Engineer: What is the target, and where does the binder sit?

Analyst: It is thiazole synthase from Pseudomonas aeruginosa. The site combines a helical surface of leucines and charged residues with neighbouring loops. All structures and binding outcomes here are computed predictions, and none has been measured.

Engineer: The target sequence is: MSQASSTDTPFVIAGRTYGSRLLVGTGKYKDLDETRRAIEASGAEIVTVAVRRTNIGQNPDEPNLLDVIPPDRYTILPNTAGCYDAVEAVRTCRLARELLDGHNLVKLEVLADQKTLFPNVVETLKAAEQLVKDGFDVMVYTSDDPIIARQLAEIGCIAVMPLAGLIGSGLGICNPYNLRIILEEAKVPVLVDAGVGTASDAAIAMELGCEAVLMNTAIAHAKDPVMMAEAMKHAIVAGRLAYLAGRMPRKLYASASSPLDGLID

The starting minibinder, of 74 residues, is: DDFSISSFFSKDPGFGSFDSAEDYYNKTFKDFGYESDYTIEEFENISFDDFLEEVRKFKKYLRKNGKSSFFSSN

The predicted pose of the binder on its target:
Amino acid sequence: MSQASSTDTPFVIAGRTYGSRLLVGTGKYKDLDETRRAIEASGAEIVTVAVRRTNIGQNPDEPNLLDVIPPDRYTILPNTAGCYDAVEAVRTCRLARELLDGHNLVKLEVLADQKTLFPNVVETLKAAEQLVKDGFDVMVYTSDDPIIARQLAEIGCIAVMPLAGLIGSGLGICNPYNLRIILEEAKVPVLVDAGVGTASDAAIAMELGCEAVLMNTAIAHAKDPVMMAEAMKHAIVAGRLAYLAGRMPRKLYASASSPLDGLID
Amino acid sequence: DDFSISSFFSKDPGFGSFDSAEDYYNKTFKDFGYESDYTIEEFENISFDDFLEEVRKFKKYLRKNGKSSFFSSN
Repeated sequence: MSQASSTDTPFVIAGRTYGSRLLVGTGKYKDLDETRRAIEASGAEIVTVAVRRTNIGQNPDEPNLLDVIPPDRYTILPNTAGCYDAVEAVRTCRLARELLDGHNLVKLEVLADQKTLFPNVVETLKAAEQLVKDGFDVMVYTSDDPIIARQLAEIGCIAVMPLAGLIGSGLGICNPYNLRIILEEAKVPVLVDAGVGTASDAAIAMELGCEAVLMNTAIAHAKDPVMMAEAMKHAIVAGRLAYLAGRMPRKLYASASSPLDGLID
Repeated sequence: DDFSISSFFSKDPGFGSFDSAEDYYNKTFKDFGYESDYTIEEFENISFDDFLEEVRKFKKYLRKNGKSSFFSSN
């Protein structure tokens, strides 16, 4: 099998092309200066913010996160973190759209369980259907069930974001088998959301063929968040290139690394 | 049907630091001098759609009066 040179394809979300395939959150940093520095070091162009937990204009008397991550420099991805049913999630998205002057891009997250933060897939499907009808561009947090991922894309979500491990766990890519099935069937961009703990986890997600990776805790809770953010930037690029290059076949037995008669000038 | 702005703020307020609909109304509309079409008692019983409209009006008020540039040019 010959290895042809591969060309990359653009990363497109809601009709806009992005140079970075790393999406980052803003939570759990020491302060806003660390948040700003880490986001800058990550090279991320899309930043997700929790509408219910972050001041993005609700309180004019308090510091505004968007002064640190300005909308003219970053695409803001408001999210529904902390929502446990579809009604709450839809209301949160509608509020975010008002706070952001009609901005329709959202990350939908509807949770089933406080301990694990697994998605409530039934409520997620309900919320996604309503949000698409309401004119939102929906990037959806979901399980690693390929059937649910397909249904969310069929509803009209513009991206599907299966977990790779529990939110904040740092356990890495726990079920690459299910992710491979999701990616094989994908009709929209697939992004890993949750489970990444370090640079190698992000690279693995990209090597599997994910279009991008979203993370927050892996950077914010590193001993040096700014350095980890830069490491993640490189890991995403390395993983994408390795995916395009195609890995060697796995073999059970050894192959000689340099046959003496076969060496080329 | 099940929406109540008082319940929206009291159970899991969508606005972070506010303890209730009354707290929000006082710390935003009243403290910034925005004259809402609703009294506080009326505000506690408005629909979510009407609440979003008040948020829109309040943001426009702040921009017109130079008290926030947050969304003014974006």

Each trial is compared with the reference, the best design so far. What happens with Phe32 to Gly and Phe71 to Tyr, both in binder loops?

Analyst: The pair is favored by the calculation and becomes the reference. Gly32 gives up packing against target Pro60 and Asp61. Phe71 only grazes target Gly57, whereas Tyr71 rests on target Pro71 and Leu100. That nonpolar patch plausibly suits a ring, though either edit could be responsible.

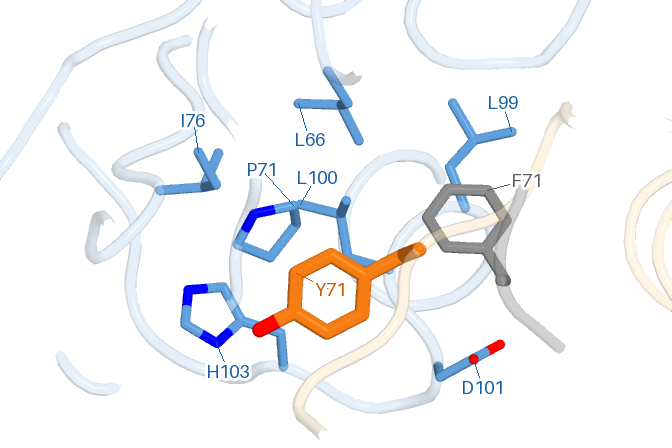
Phe71 to Tyr near target Pro71 and Leu100, with the old side chain gray, the new one orange and target residues blue. Here and below, any dashes link polar atoms that lie close in one sampled model; a bond that most other predictions lack is treated as absent in the text.

Engineer: What about Gly14 to Gln in a loop, with Phe48 to Glu in helix 4?

Analyst: Computed binding goes down sharply, so the reference stays. Position 14 trades its backbone hydrogen bond to target Arg52 for a bond to the backbone of target Gln114, and the pose shifts. Phe48 lies against target Arg91 and Arg94, and Glu48 forms salt bridges with them. Charge pairing may be a poor substitute for a ring against arginine.

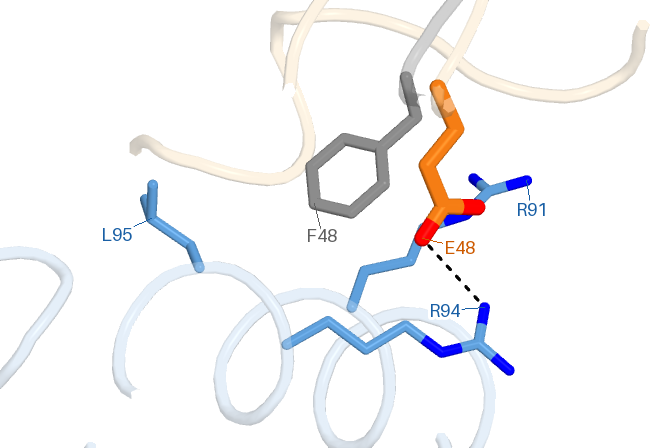
Phe48 to Glu beside target Arg91, Arg94 and Leu95.

Engineer: And Asp1 to Thr with Phe48 to Leu?

Analyst: This comes out far behind in the prediction and is dropped. Position 1 just brushes target Arg91 either way. Leu48 keeps target Arg94 but loses Arg91, making the missing ring the likelier cause, though it isn't isolated.

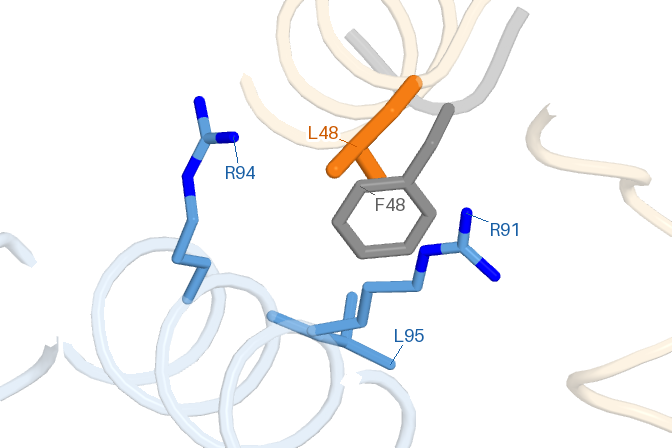
Phe48 to Leu beside target Arg91, Arg94 and Leu95.

Engineer: What does Ser73 to Lys do in the binder's tail?

Analyst: Predicted affinity is about the same, and Ser73 stays. The serine has no stable contact, and lysine only skims target Asp101, Gly102 and His103, forming no salt bridge.

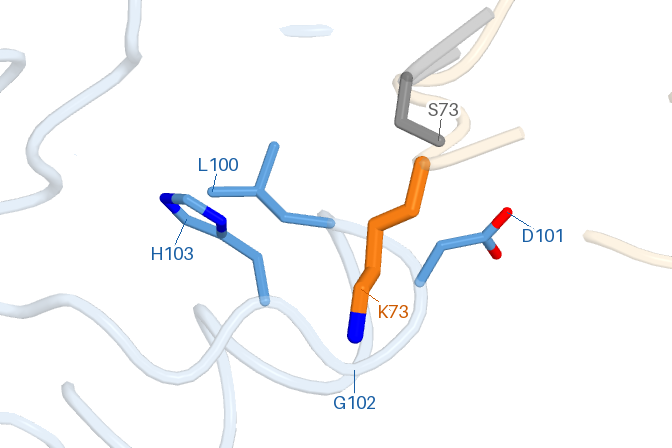
Ser73 to Lys near target Asp101, Gly102 and His103.

Engineer: How about Phe8 to Tyr in helix 1, with Phe18 to Lys in a loop?

Analyst: Together they are predicted to impair binding, and neither is kept. Phe8 nestles against target Arg52 and Leu95, its backbone bonding to Arg52, while Phe18 lies on target Gln58 and Asn59. Neither replacement holds a contact, and the binder shifts. The added hydroxyl, the added charge or both may disrupt that packing.

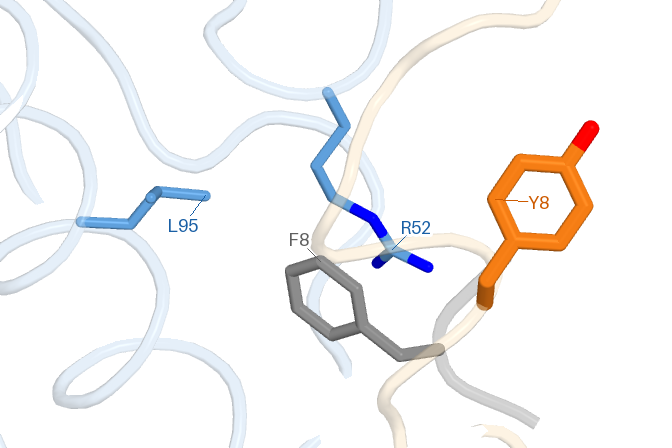
Phe8 to Tyr with target Arg52 and Leu95.

Engineer: What follows from the loop edits Gly14 to Gln, Gly16 to Gln and Ser69 to Leu?

Analyst: Computed binding is essentially unchanged, so the reference stands. The glycines' backbone hydrogen bonds to target Arg52 disappear as the pose moves. Leu69 gains packing on target Leu99 and a backbone bond to target Asn64, which serine only brushes. Gains and losses may cancel.

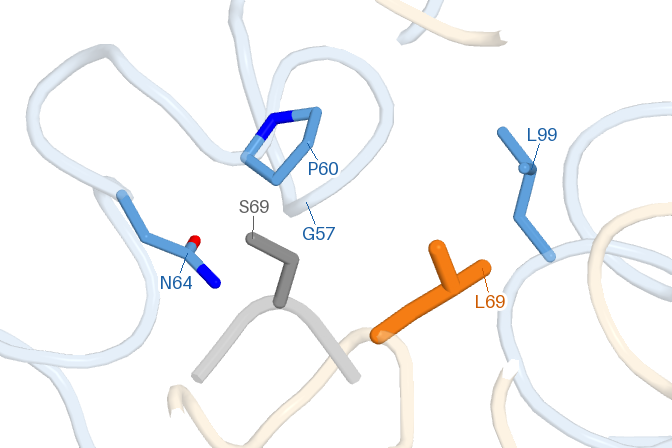
Ser69 to Leu near target Asn64 and Leu99.

Engineer: And Gly16 to Trp, Phe48 to Asp and Lys59 to His?

Analyst: The set is strongly disfavored by the calculation and discarded. In the reference, Lys59 in helix 4 bonds to the backbones of target Glu98 and Leu99 and pairs with target Asp101. It goes along with the Phe48 ring and the flexible Gly16. The variant cannot be placed reliably on the target, so its contacts can't assign blame.

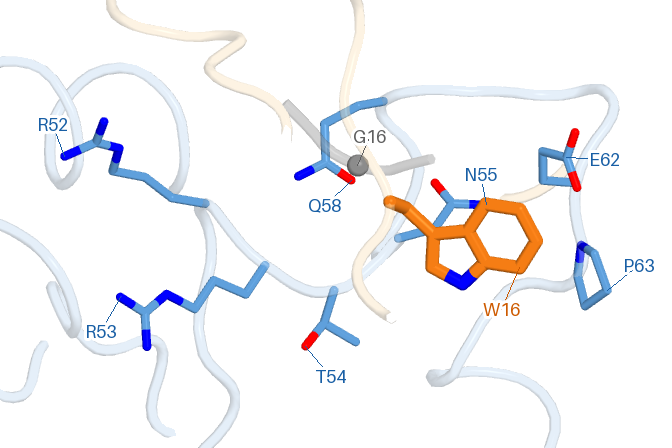
Gly16 to Trp with target Arg52, Arg53 and Gln58.

Engineer: What does Gly14 to Gln do alone?

Analyst: It comes out level in the prediction and isn't adopted. The backbone bond to target Arg52 is lost, while binder Phe9 picks up packing on that arginine. This tolerance points to Glu48 as the main problem in the earlier pairing.

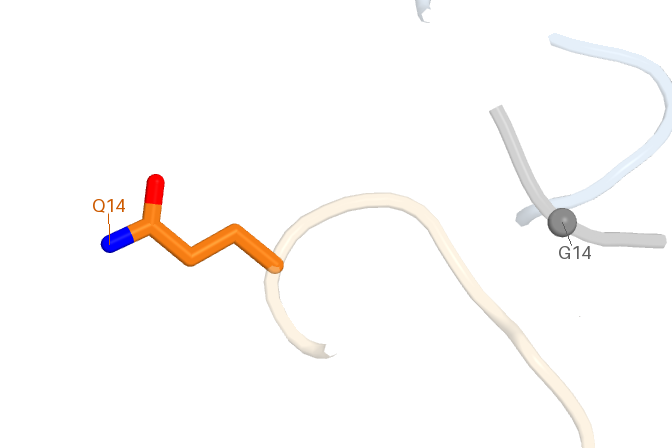
Gly14 to Gln, with the old binder laid onto the new pose and no target residue near enough to draw.

Engineer: What about Leu52 to Phe and Phe58 to Asn in helix 4, plus Tyr71 to Phe?

Analyst: Predicted affinity is lower, and the reference holds. Phe52 keeps leucine's contacts with target Arg94 and Leu95 and adds Glu98. Asn58 loses the ring's packing on target Pro60, and Phe71 keeps target Leu100 but exchanges Pro71 for His103. Lost packing against the prolines could matter, but the pose also shifts, leaving the cause open.

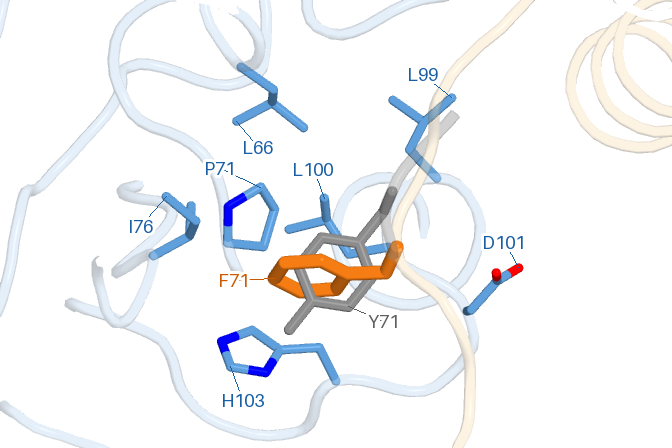
Tyr71 to Phe among target Pro71, Leu100 and His103.

Engineer: How do Phe15 to Glu, Gly16 to Arg and Val55 to Tyr fare?

Analyst: Computed binding goes down steeply, and none is carried forward. The binder loop loses Phe15's packing on target Gln58 and Leu95 and Gly16's backbone bond to target Arg52. In helix 4, Val55 sits on target Leu95 and Leu99, whereas the bulkier tyrosine leaves Leu95, meets Glu98 and bonds to the backbone of Gly57. Disturbed packing around Leu95 is one possible reason.

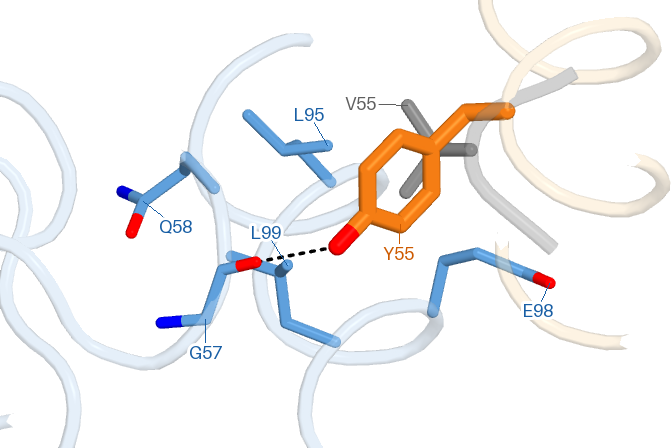
Val55 to Tyr near target Gly57, Leu95, Glu98 and Leu99.

Engineer: And Asp2 to Ala with Ser72 to Thr, near the binder's ends?

Analyst: Predicted affinity hardly moves, so the reference remains. Position 2 grazes target Arg91 either way, and position 72 swaps a glancing contact with target Pro71 for one with Asp101. Both seem peripheral.

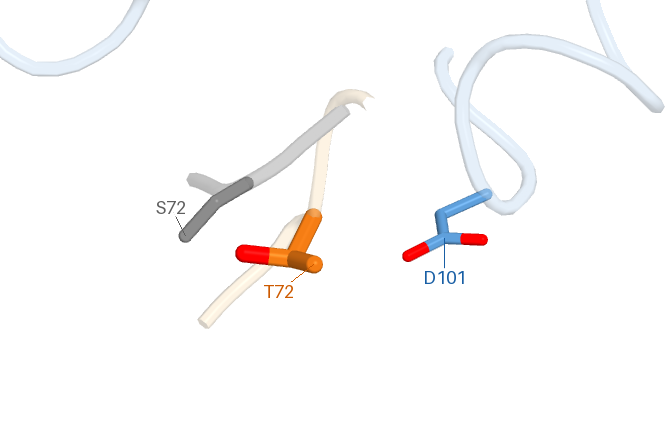
Ser72 to Thr near target Asp101.

Engineer: What happens with Gly14 to Pro?

Analyst: The calculation shows no real preference, and glycine stays. Proline loses the backbone bond to target Arg52, while neighbouring binder Phe15 settles against that arginine. Again the bond looks dispensable.

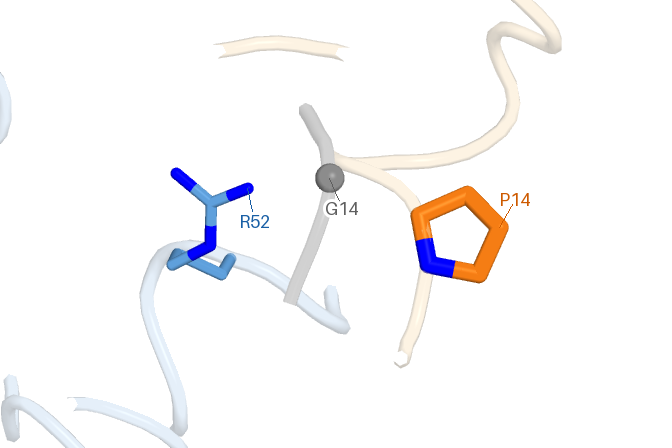
Gly14 to Pro beside target Arg52.

Engineer: What about Asp31 to Ser, in a loop?

Analyst: It is predicted to improve binding and gives the new reference. Asp31 has no lasting contact, whereas Ser31 fits against target Pro60 and hydrogen-bonds to target Asp61. A small neutral hydroxyl probably approaches that carboxylate more easily than another negative charge does. Elsewhere, binder Phe8 gains target Arg91 and Thr92, while binder Phe15 leaves target Gln58 and Leu95, so the benefit may not be purely local.

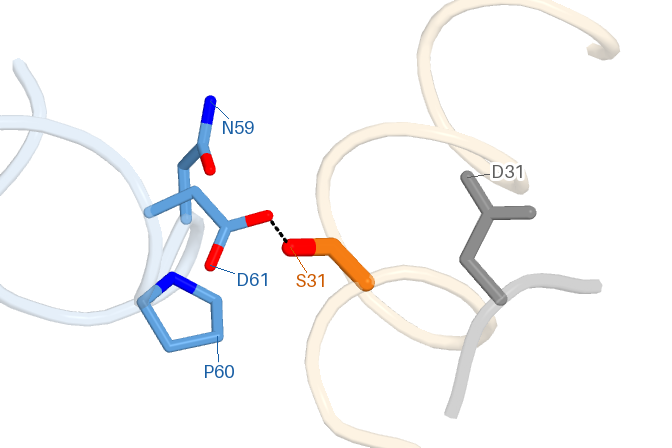
Asp31 to Ser near target Asn59, Pro60 and Asp61, with the old binder laid onto the new pose.

Engineer: And Phe3 to Arg in the opening loop, with Leu52 to Glu?

Analyst: Predicted affinity is much lower, so both are dropped. Phe3 lies against target Arg91, whereas Arg3 bonds to it through the backbone and leans on target Val87. Glu52 gains a salt bridge with target Arg94 but loses Leu95 and sits close to the negative Glu98. Repulsion and lost nonpolar packing may outweigh the bridge, though the edits aren't separated.

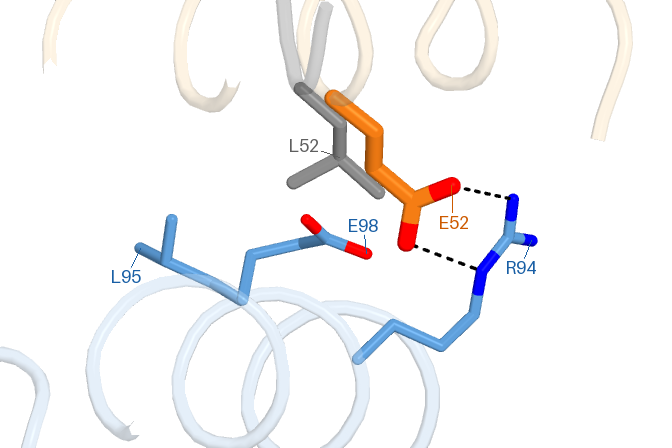
Leu52 to Glu among target Arg94, Leu95 and Glu98.

Engineer: How about Phe15 to Gln, Arg63 to Lys and Ser73 to Asn?

Analyst: This set comes out ahead in the prediction and becomes the reference. Gln15 only brushes target Arg53, where Phe15 packs, and binder Phe18 takes up that contact. Lys63, in helix 4, loses arginine's salt bridge to target Asp101. Asn73 keeps the backbone bond that serine now makes to Asp101 and adds packing there, while binder Ser31 loses its bond to target Asp61. These mixed changes don't single out a cause.

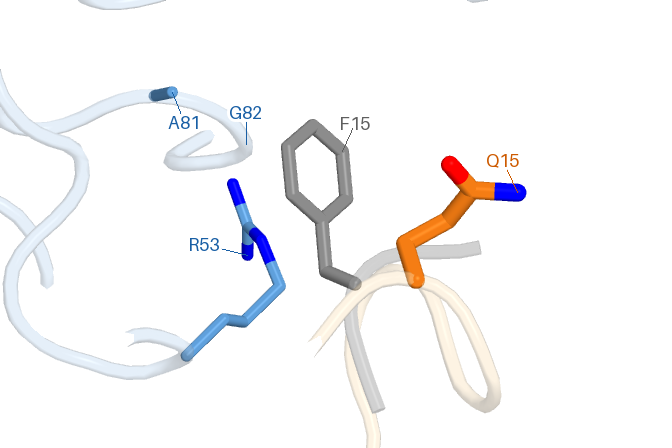
Phe15 to Gln near target Arg53, Ala81 and Gly82.

Engineer: Which design is best overall?

Analyst: That latest reference, which carries Phe15 to Gln, Asp31 to Ser, Phe32 to Gly, Arg63 to Lys, Phe71 to Tyr and Ser73 to Asn. Its predicted affinity is far higher than the starting design's, and its interface is modelled with confidence.

Its sequence is: DDFSISSFFSKDPGQGSFDSAEDYYNKTFKSGGYESDYTIEEFENISFDDFLEEVRKFKKYLKKNGKSSFYSNN

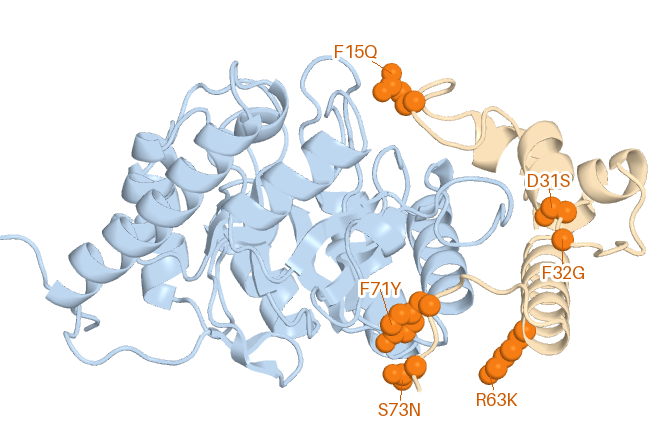
The whole final complex, with the target pale blue, the binder pale orange and side chains that differ from the start as orange spheres.

Engineer: So what does this target want from a binder?

Analyst: The predictions favor aromatic and nonpolar cover over target Arg91, Arg94 and Leu95, supplied by binder Phe3, Phe8, Phe48 and Leu52. Around it, binder Asp49 and Arg56 pair with target Arg94 and Glu98, though no trial tests them, and binder Lys59 bonds to the target backbone.

Along the target's loops, the favored design has rings at binder positions 18, 58 and 70 around target Gln58, Tyr71 against target Pro71 and Leu100, and a small neutral residue at 31 beside target Pro60. Only that serine's benefit is isolated by a single edit. Binder positions 2, 14 and 72 tolerate substitution.

The calculation disfavors designs that replace Phe48 with leucine or an acid, put a negative charge at 52 near target Glu98, or trade the rings at 18 or 58 for polar side chains. Those lessons come from combined edits, but they suggest keeping packing intact even when a new salt bridge is on offer.